The binder covers a surface of the regulatory protein RecX that has two parts: a strand near the N terminus, rich in aromatic side chains, and a neighbouring helical face bearing many lysines and arginines. Any effect on binding described here may be plausible, but like the structures it is computed, not measured.

Target sequence: MTFKTRGLHFCFYHQDSEQMNAGLLISAPMKEADFEQLKKKLAKYCAWQERCSDDVNKKLINLGASKHDMEKIVKWLTDEKYINDSRFAASFARGKFNNNNWGKNRIIAELRARNLDEQIIRDALNEIEENDYLNTIKELALRKWKEIKTDDPFVKKQKTAAFLVNKGYETDLVFRILGKIE

Starting minibinder, 94 residues: SKKTKKIQKELFKLFSKLENIKEAYELVKKLIKKGILEFVDIGFEEIEEGVYEYYILVKIKNSNTYLKLYEIEEGPPDPDLIFEKDDFLDALYQ

Folding the sequences together gives this model.
Amino acid sequence: MTFKTRGLHFCFYHQDSEQMNAGLLISAPMKEADFEQLKKKLAKYCAWQERCSDDVNKKLINLGASKHDMEKIVKWLTDEKYINDSRFAASFARGKFNNNNWGKNRIIAELRARNLDEQIIRDALNEIEENDYLNTIKELALRKWKEIKTDDPFVKKQKTAAFLVNKGYETDLVFRILGKIE
Amino acid sequence: SKKTKKIQKELFKLFSKLENIKEAYELVKKLIKKGILEFVDIGFEEIEEGVYEYYILVKIKNSNTYLKLYEIEEGPPDPDLIFEKDDFLDALYQ
């Protein structure tokens, strides 16, 4: 049943039911043609951007797929190499560090939120070169230090550390690097 | 279950008072932090040529009951309605 309040619509439904709420009207058994259409949609979804299995599962839930069809589509996408969780994690770690200056703690948190295995996460972090990581912390620390208006070096150090920790850099490493900059 | 149906009735009352998906976004964050809802997905999809659906998908905690909140607009994607998954998840951890 779909409810509207001015511009907002909302509805409730069950994942493992053939009966769906009005807003997600996928109640009929899936025919071969409909299943093939869903495969094509997911192949396009994966081709647009690197996806992990968790991304695919969540997209399928939004499309109202049954649990059984989700398992079949995820297996097909994996077998056809549209998705690979290890490949996704490595690409994610490299991209977020290189382009967004994320520290490892934030990268780990986002990969865990996608239900990736801890071994996959550990392997993905190896894609970040240690010297590049340390140099990025130093560059960000110096830039942030210069931006802070106060003349109190203790306050500058604490605010710079908080900024780096919020980007996901490890607390002990951050303070160790900040001690060397003095 | 009886507990899930009670939660569903409460959620219906709360979301019925909202006017747009931006308000739903903020209420969803609050309800996830309270342990009532579990985050599933956020995004948008072109459902017809030039028509976009912006959605938030959540689950009632410890159930198979999903709640989809969405807004439909014509025209090019509205940057004010594009909520990134990674940013939403980061806000929940901090």
């Amino acid at each position: 049943m779909t409810f509207k309040t001015r511009g907002l619509h909302f509805c409730f439904y069950h994942q493992d039911s053939e009966q769906m709420n009005a807003g997600l009207l996928i109640s009929a058994p899936m025919k071969e043609a409909d299943f093939e259409q869903l495969k094509k949609k997911l192949a396009k979804y994966c081709a647009w951007q690197e996806r992990c299995s968790d991304d695919v599962n969540k997209k399928l839930i939004n499309l109202g797929a049954s649990k059984h069809d989700m398992e079949k589509i995820v297996k097909w996408l994996t077998d056809e190499k549209y998705i690979n969780d290890s490949r996704f994690a490595a690409s994610f770690a490299r991209g977020k560090f290189n382009n967004n200056n994320w520290g490892k703690n934030r990268i780990i948190a986002e990969l865990r939120a996608r239900n990736l295995d801890e071994q996959i996460i550990r392997d993905a972090l190896n894609e970040i070169e240690e010297n590049d990581y340390l140099n990025t912390i130093k560059e960000l620390a110096l830039r942030k230090w210069k931006e802070i208006k106060t003349d109190d070096p203790f306050v500058k150090k604490q605010k710079t550390a908080a900024f780096l920790v919020n980007k996901g850099y490890e607390t002990d490493l951050v303070f160790r690097i900040l001690g060397k900059i003095e | 279950s009886k507990k899930t149906k009670k939660i569903q009735k409460e959620l219906f009352k709360l979301f019925s008072k909202l006017e747009n998906i931006k308000e739903a976004y903020e209420l969803v964050k609050k309800l996830i932090k309270k342990g009532i809802l579990e985050f599933v997905d956020i995004g948008f999809e072109e459902i017809e040529e030039g028509v976009y659906e912006y959605y938030i998908l959540v689950k009632i905690k410890n159930s198979n009951t999903y709640l989809k909140l969405y807004e439909i607009e014509e025209g090019p994607p509205d940057p004010d309605l594009i909520f990134e998954k990674d940013d939403f998840l980061d806000a929940l951890y901090q």

The binder's third strand pairs with the backbone of RecX H9, C11 and Y13, and its first helix covers RecX F10 and F12. Its first two strands and third helix meet the helical face. Below, target residues are marked RecX; all others belong to the binder. Each mutant is compared with the current lead, initially the starting design.

## Mutant 1: K85Q

K85Q, in the third helix, leaves the modelled interaction about as strong as before. Glutamine gives up a salt bridge to RecX D55 but also removes a positive charge near RecX R114, so the effects may cancel. K85 stays.

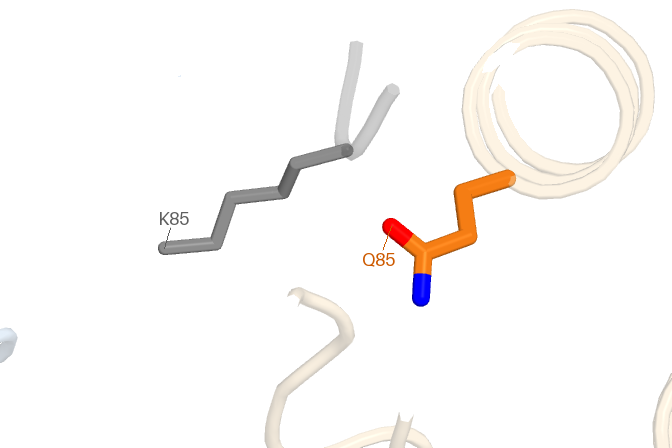
K85Q, with the old binder laid onto the new pose, the old side chain gray and the new orange; target residues, blue in close-ups, are too distant to appear here. Only one of the repeated predictions is pictured each time, with dashes for its possible hydrogen bonds; some don't hold up in repeat predictions, and the text doesn't count them.

## Mutant 2: T65V

T65V, in the third strand, ties with the current lead and is not kept. Valine, similar to threonine in shape, still touches RecX F12 and adds contact with RecX H14, without evident benefit.

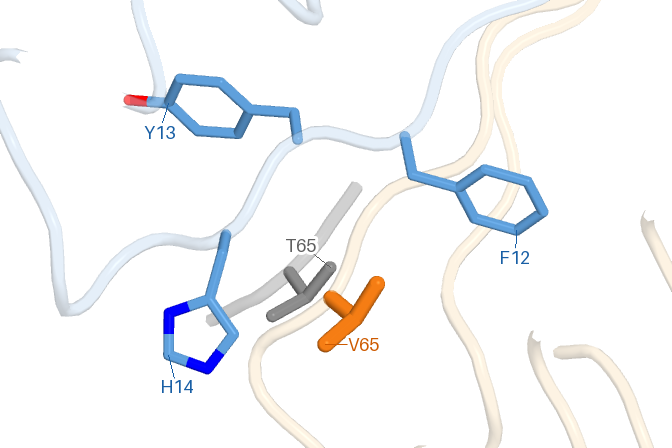
T65V beside RecX F12, Y13 and H14.

## Mutant 3: Y70F and D90E

Together, Y70F and D90E make no appreciable difference to the score, and neither is adopted. In the third strand, phenylalanine preserves both packing and backbone pairing with RecX H9. In the third helix, the longer glutamate rests against RecX R106 without aspartate's salt bridge.

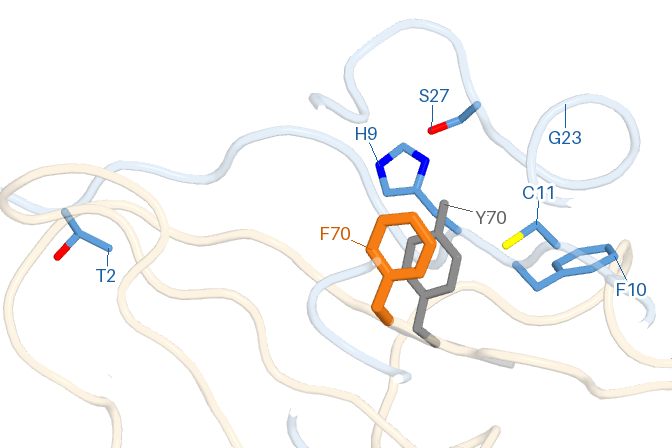
Y70F among RecX T2, H9, F10 and C11.

## Mutant 4: F15H

With F15H in the first helix, the modelled interaction holds steady, so the current lead stands. Histidine's more polar ring lies against RecX F10 as phenylalanine did. Binder F12 loses contact with RecX F3 and F10, perhaps offset by a new salt bridge from E84 to RecX R51.

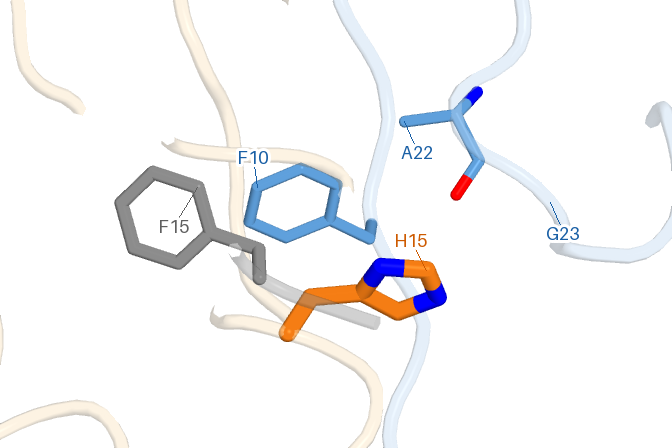
F15H near RecX F10, A22 and G23.

## Mutant 5: F12V and K68I

The mutant combining F12V and K68I is level with the current lead and is set aside. In the first helix, valine keeps contact with RecX F3 and trades RecX F10 for RecX F12. In the third strand, isoleucine loses lysine's contact with RecX L24 and hydrogen bond to RecX N62, but the backbone still pairs with RecX C11.

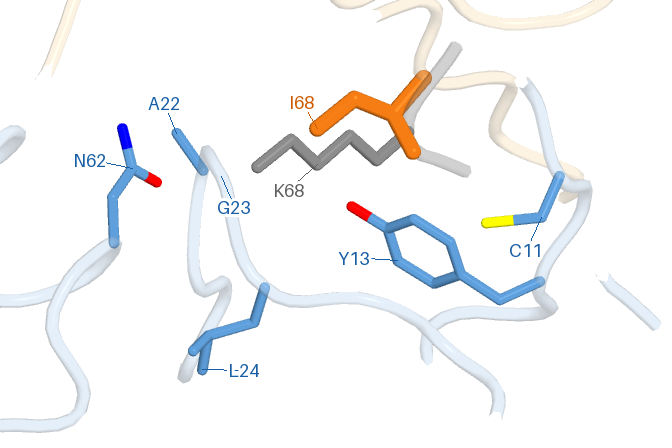
K68I with RecX C11, Y13, L24 and N62.

## Mutant 6: Q8V

Q8V is neither superior nor inferior by the score. At this first-helix position both side chains lean on RecX F12, suggesting that the contact does not need glutamine's amide. Q8 remains.

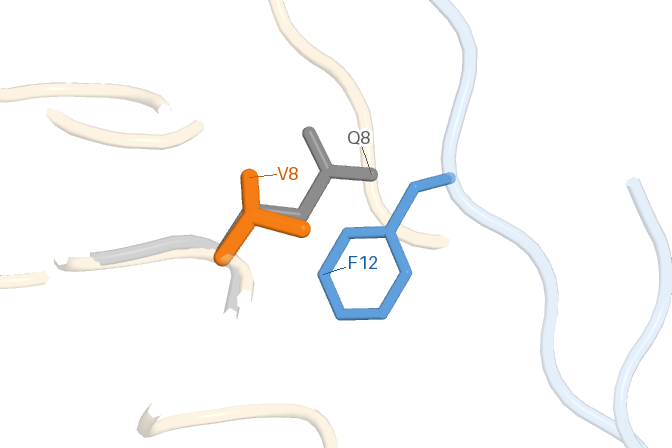
Q8V beside RecX F12, with the old binder overlaid on the new pose.

## Mutant 7: D41Q

The modelled interaction is essentially unchanged by D41Q, in the first strand. Aspartate lay against RecX K58, whereas neutral glutamine hydrogen-bonds to RecX Y45. The exchange appears even and is not carried forward.

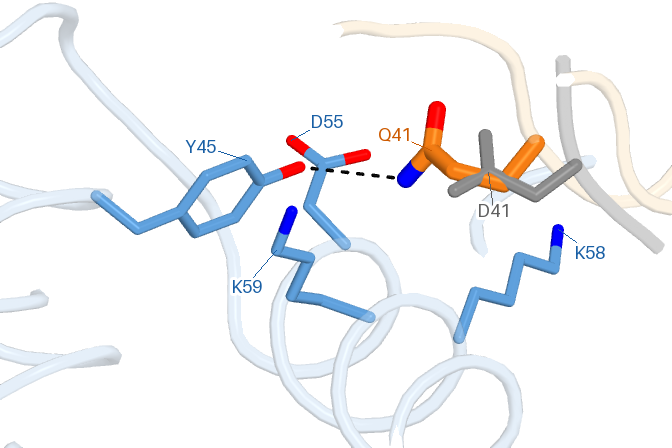
D41Q among RecX Y45, D55, K58 and K59.

## Mutant 8: D86H and L89F

D86H and L89F, both in the third helix, jointly match the current lead, which is retained. Histidine forfeits salt bridges to RecX K96 and R114 and only grazes RecX E110. Leucine 89 brushed that same glutamate, but phenylalanine finds no lasting partner. The contacts do not explain why these losses cost so little.

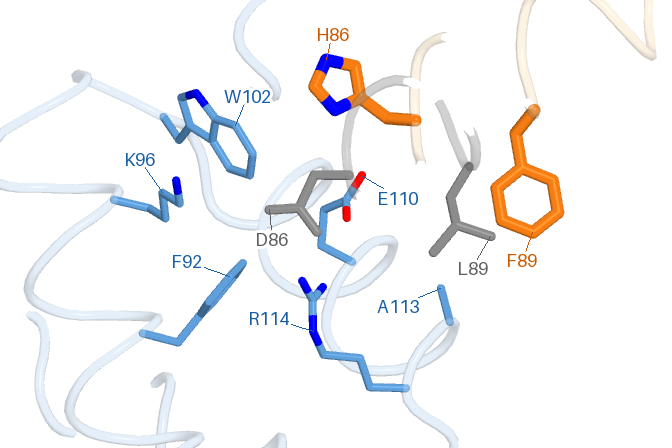
D86H and L89F with RecX F92, K96, E110 and R114.

## Mutant 9: V40W

V40W, in the first strand, is neutral by the score and is not kept. Valine touched RecX K58; the bulky tryptophan makes no persistent contact. K68 loses its hydrogen bond to RecX N62, while L57 and Y66 gain packing against RecX L25, possibly in compensation.

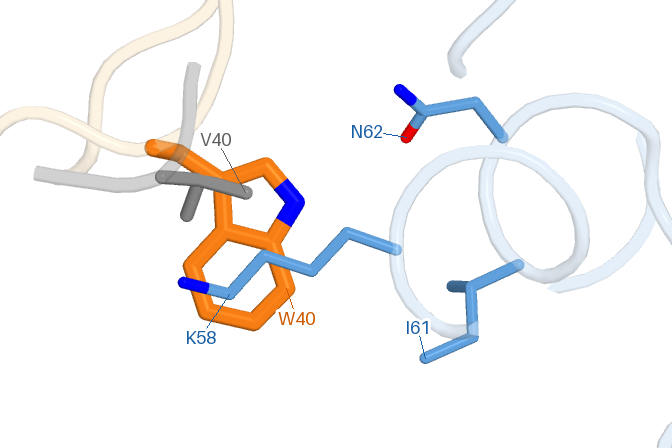
V40W near RecX K58, I61 and N62.

## Mutant 10: K68L

K68L leaves the modelled interaction much as it was, and lysine stays. Leucine maintains the backbone bond to RecX C11 and settles against that residue, relinquishing RecX L24 and N62. In this background, strand pairing seems sufficient at this position.

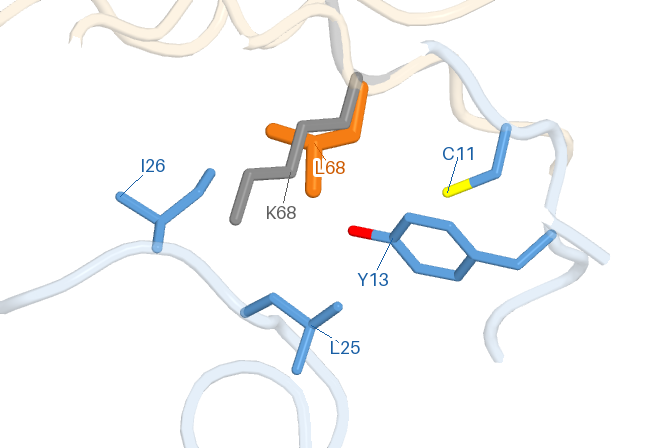
K68L with RecX C11, Y13, L25 and I26, the old binder superimposed on the new pose.

## Mutant 11: E45I

With E45I, in the first strand, the modelled interaction gets stronger, and this mutant becomes the current lead. Glutamate formed a salt bridge with RecX K59; isoleucine instead nestles against RecX K59 and L63. A lysine's hydrocarbon stem and a leucine can form a nonpolar patch, and covering it probably yields more than the ion pair did.

Nearby, E53 gains a hydrogen bond to RecX N62 and the I47 backbone gains one to RecX K41, although N64 and Y66 let go of RecX Q15.

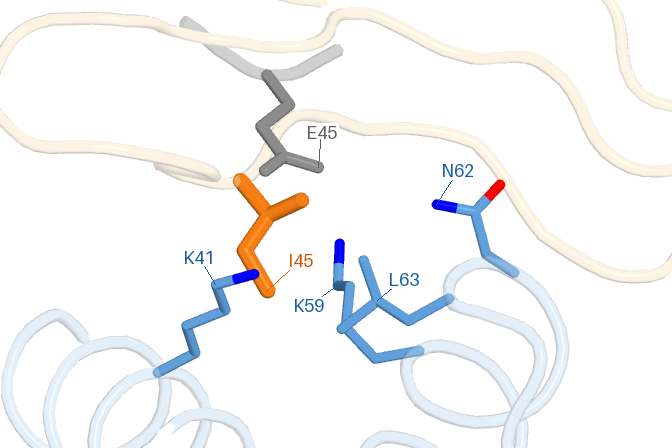
E45I among RecX K41, K59, N62 and L63.

## Mutant 12: F12L and Y52F

Adding F12L and Y52F produces a tie, so neither is retained. Leucine still reaches RecX F10 but, unlike phenylalanine, misses RecX F3. Position 52, in the second strand, has no stable contact with either ring in place.

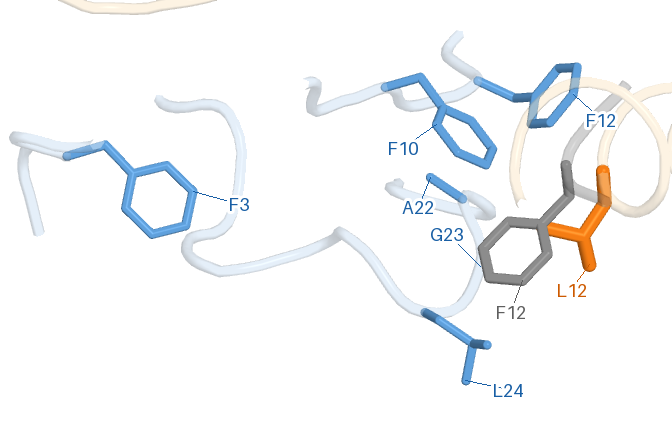
Binder mutation F12L beside RecX F3, F10 and F12.

## Mutant 13: K68M

K68M is inferior by the score and is rejected. In the current lead, lysine hydrogen-bonds to both the backbone and side chain of RecX N62. Methionine, lacking the amino group, turns to RecX A22 and I26. Pairing with RecX C11 survives, but the binder shifts and E53 also releases RecX N62. Since nonpolar replacements were tolerated earlier, either the lysine matters more after E45I or methionine itself encourages the shift.

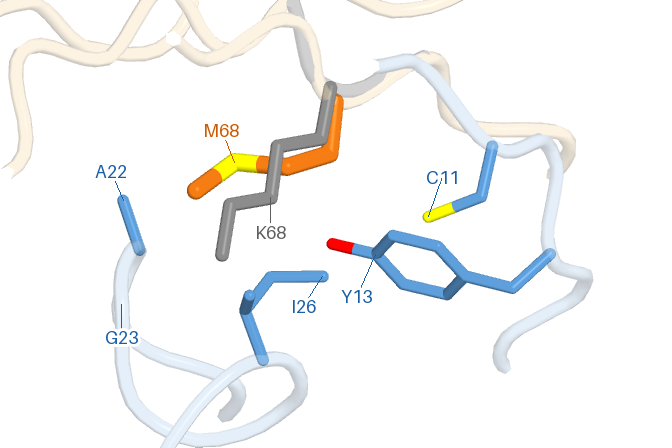
K68M with RecX C11, Y13, A22 and I26, the old binder laid onto the new pose.

## Mutant 14: K5E and L69N

The pair K5E and L69N is superior by the score, and both enter the current lead. Position 5, in the first helix, has no regular partner before or after. In the third strand, leucine rested on RecX F10, whereas asparagine merely skims RecX L8, H9 and F10.

Elsewhere, S16 now meets RecX F10, E71 meets RecX L8 and P77 meets RecX W48. The mutated residues' own contacts do not account for the gain, and neither mutation can be credited alone.

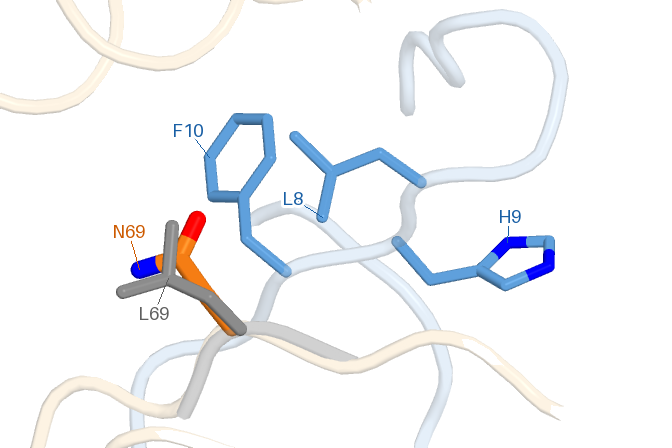
L69N alongside RecX L8, H9 and F10.

## Mutant 15: Y70F

On its own, Y70F leaves the modelled interaction about the same and is not adopted. Packing and backbone pairing with RecX H9 again persist, implying that the hydroxyl contributes little.

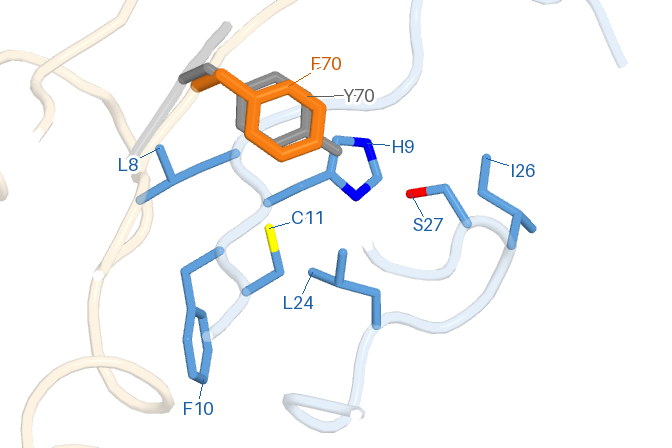
Y70F with RecX L8, H9, F10 and C11.

## Mutant 16: E53A

E53A, in the second strand, is far inferior by the score and is discarded. Glutamate hydrogen-bonded to RecX N62, which alanine's methyl group cannot do. However, the mutant cannot be placed reliably on the target, so it is unclear whether that bond, the negative charge or some structural role is responsible.

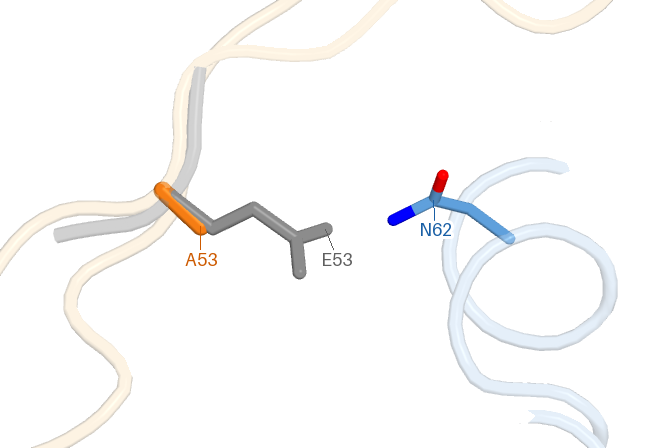
E53A near RecX N62, with the mutant laid onto the earlier design's pose.

## Mutant 17: Y55S

The modelled interaction gets much stronger with Y55S, also in the second strand, making this the current lead. Tyrosine lay across RecX K59 and N62 and hydrogen-bonded to the lysine. Serine instead hydrogen-bonds to RecX N62.

D41 now touches RecX K59 and bonds to RecX N62 as E53 loses its own bond there, and I45 reaches RecX K41. Removing the large ring plausibly lets the binder's sheet sit closer against the target's helices.

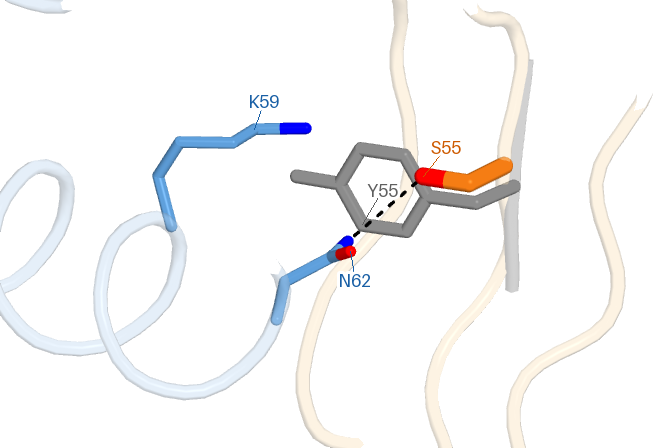
Y55S beside RecX K59 and N62.

## The resulting design

The best design carries K5E, E45I, Y55S and L69N, and is far superior to the starting design by the score. Its interface is predicted with confidence.

Final sequence: SKKTEKIQKELFKLFSKLENIKEAYELVKKLIKKGILEFVDIGFIEIEEGVYEYSILVKIKNSNTYLKNYEIEEGPPDPDLIFEKDDFLDALYQ

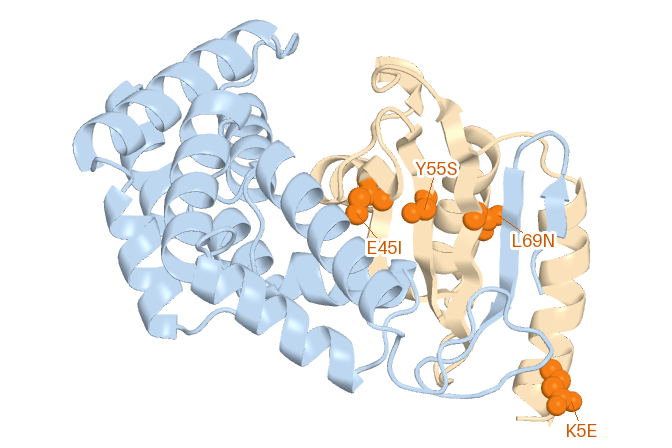
The final complex, with RecX pale blue, the binder pale orange and side chains that differ from the start as orange spheres.

Along the target's strand, the predictions favor backbone pairing from binder positions 66, 68 and 70 to RecX Y13, C11 and H9, with L11, F12, F15 and L67 covering RecX F10 and F12. Modest substitutions at positions 8, 12, 15, 65 and 70 are tolerated but bring no gain. The third helix's salt bridges likewise appear forgiving.

The clearest preferences lie around RecX K59, N62 and L63. Here the predictions favor a nonpolar side chain such as isoleucine at 45 and a small polar one such as serine at 55, with D41, S55 and K68 supplying hydrogen bonds to RecX N62. They also favor E5 and N69, tested only together. They argue against a bulky tyrosine at 55, methionine at 68 and especially alanine at 53, where glutamate remains the safer choice even though its bond to RecX N62 is absent from the final model.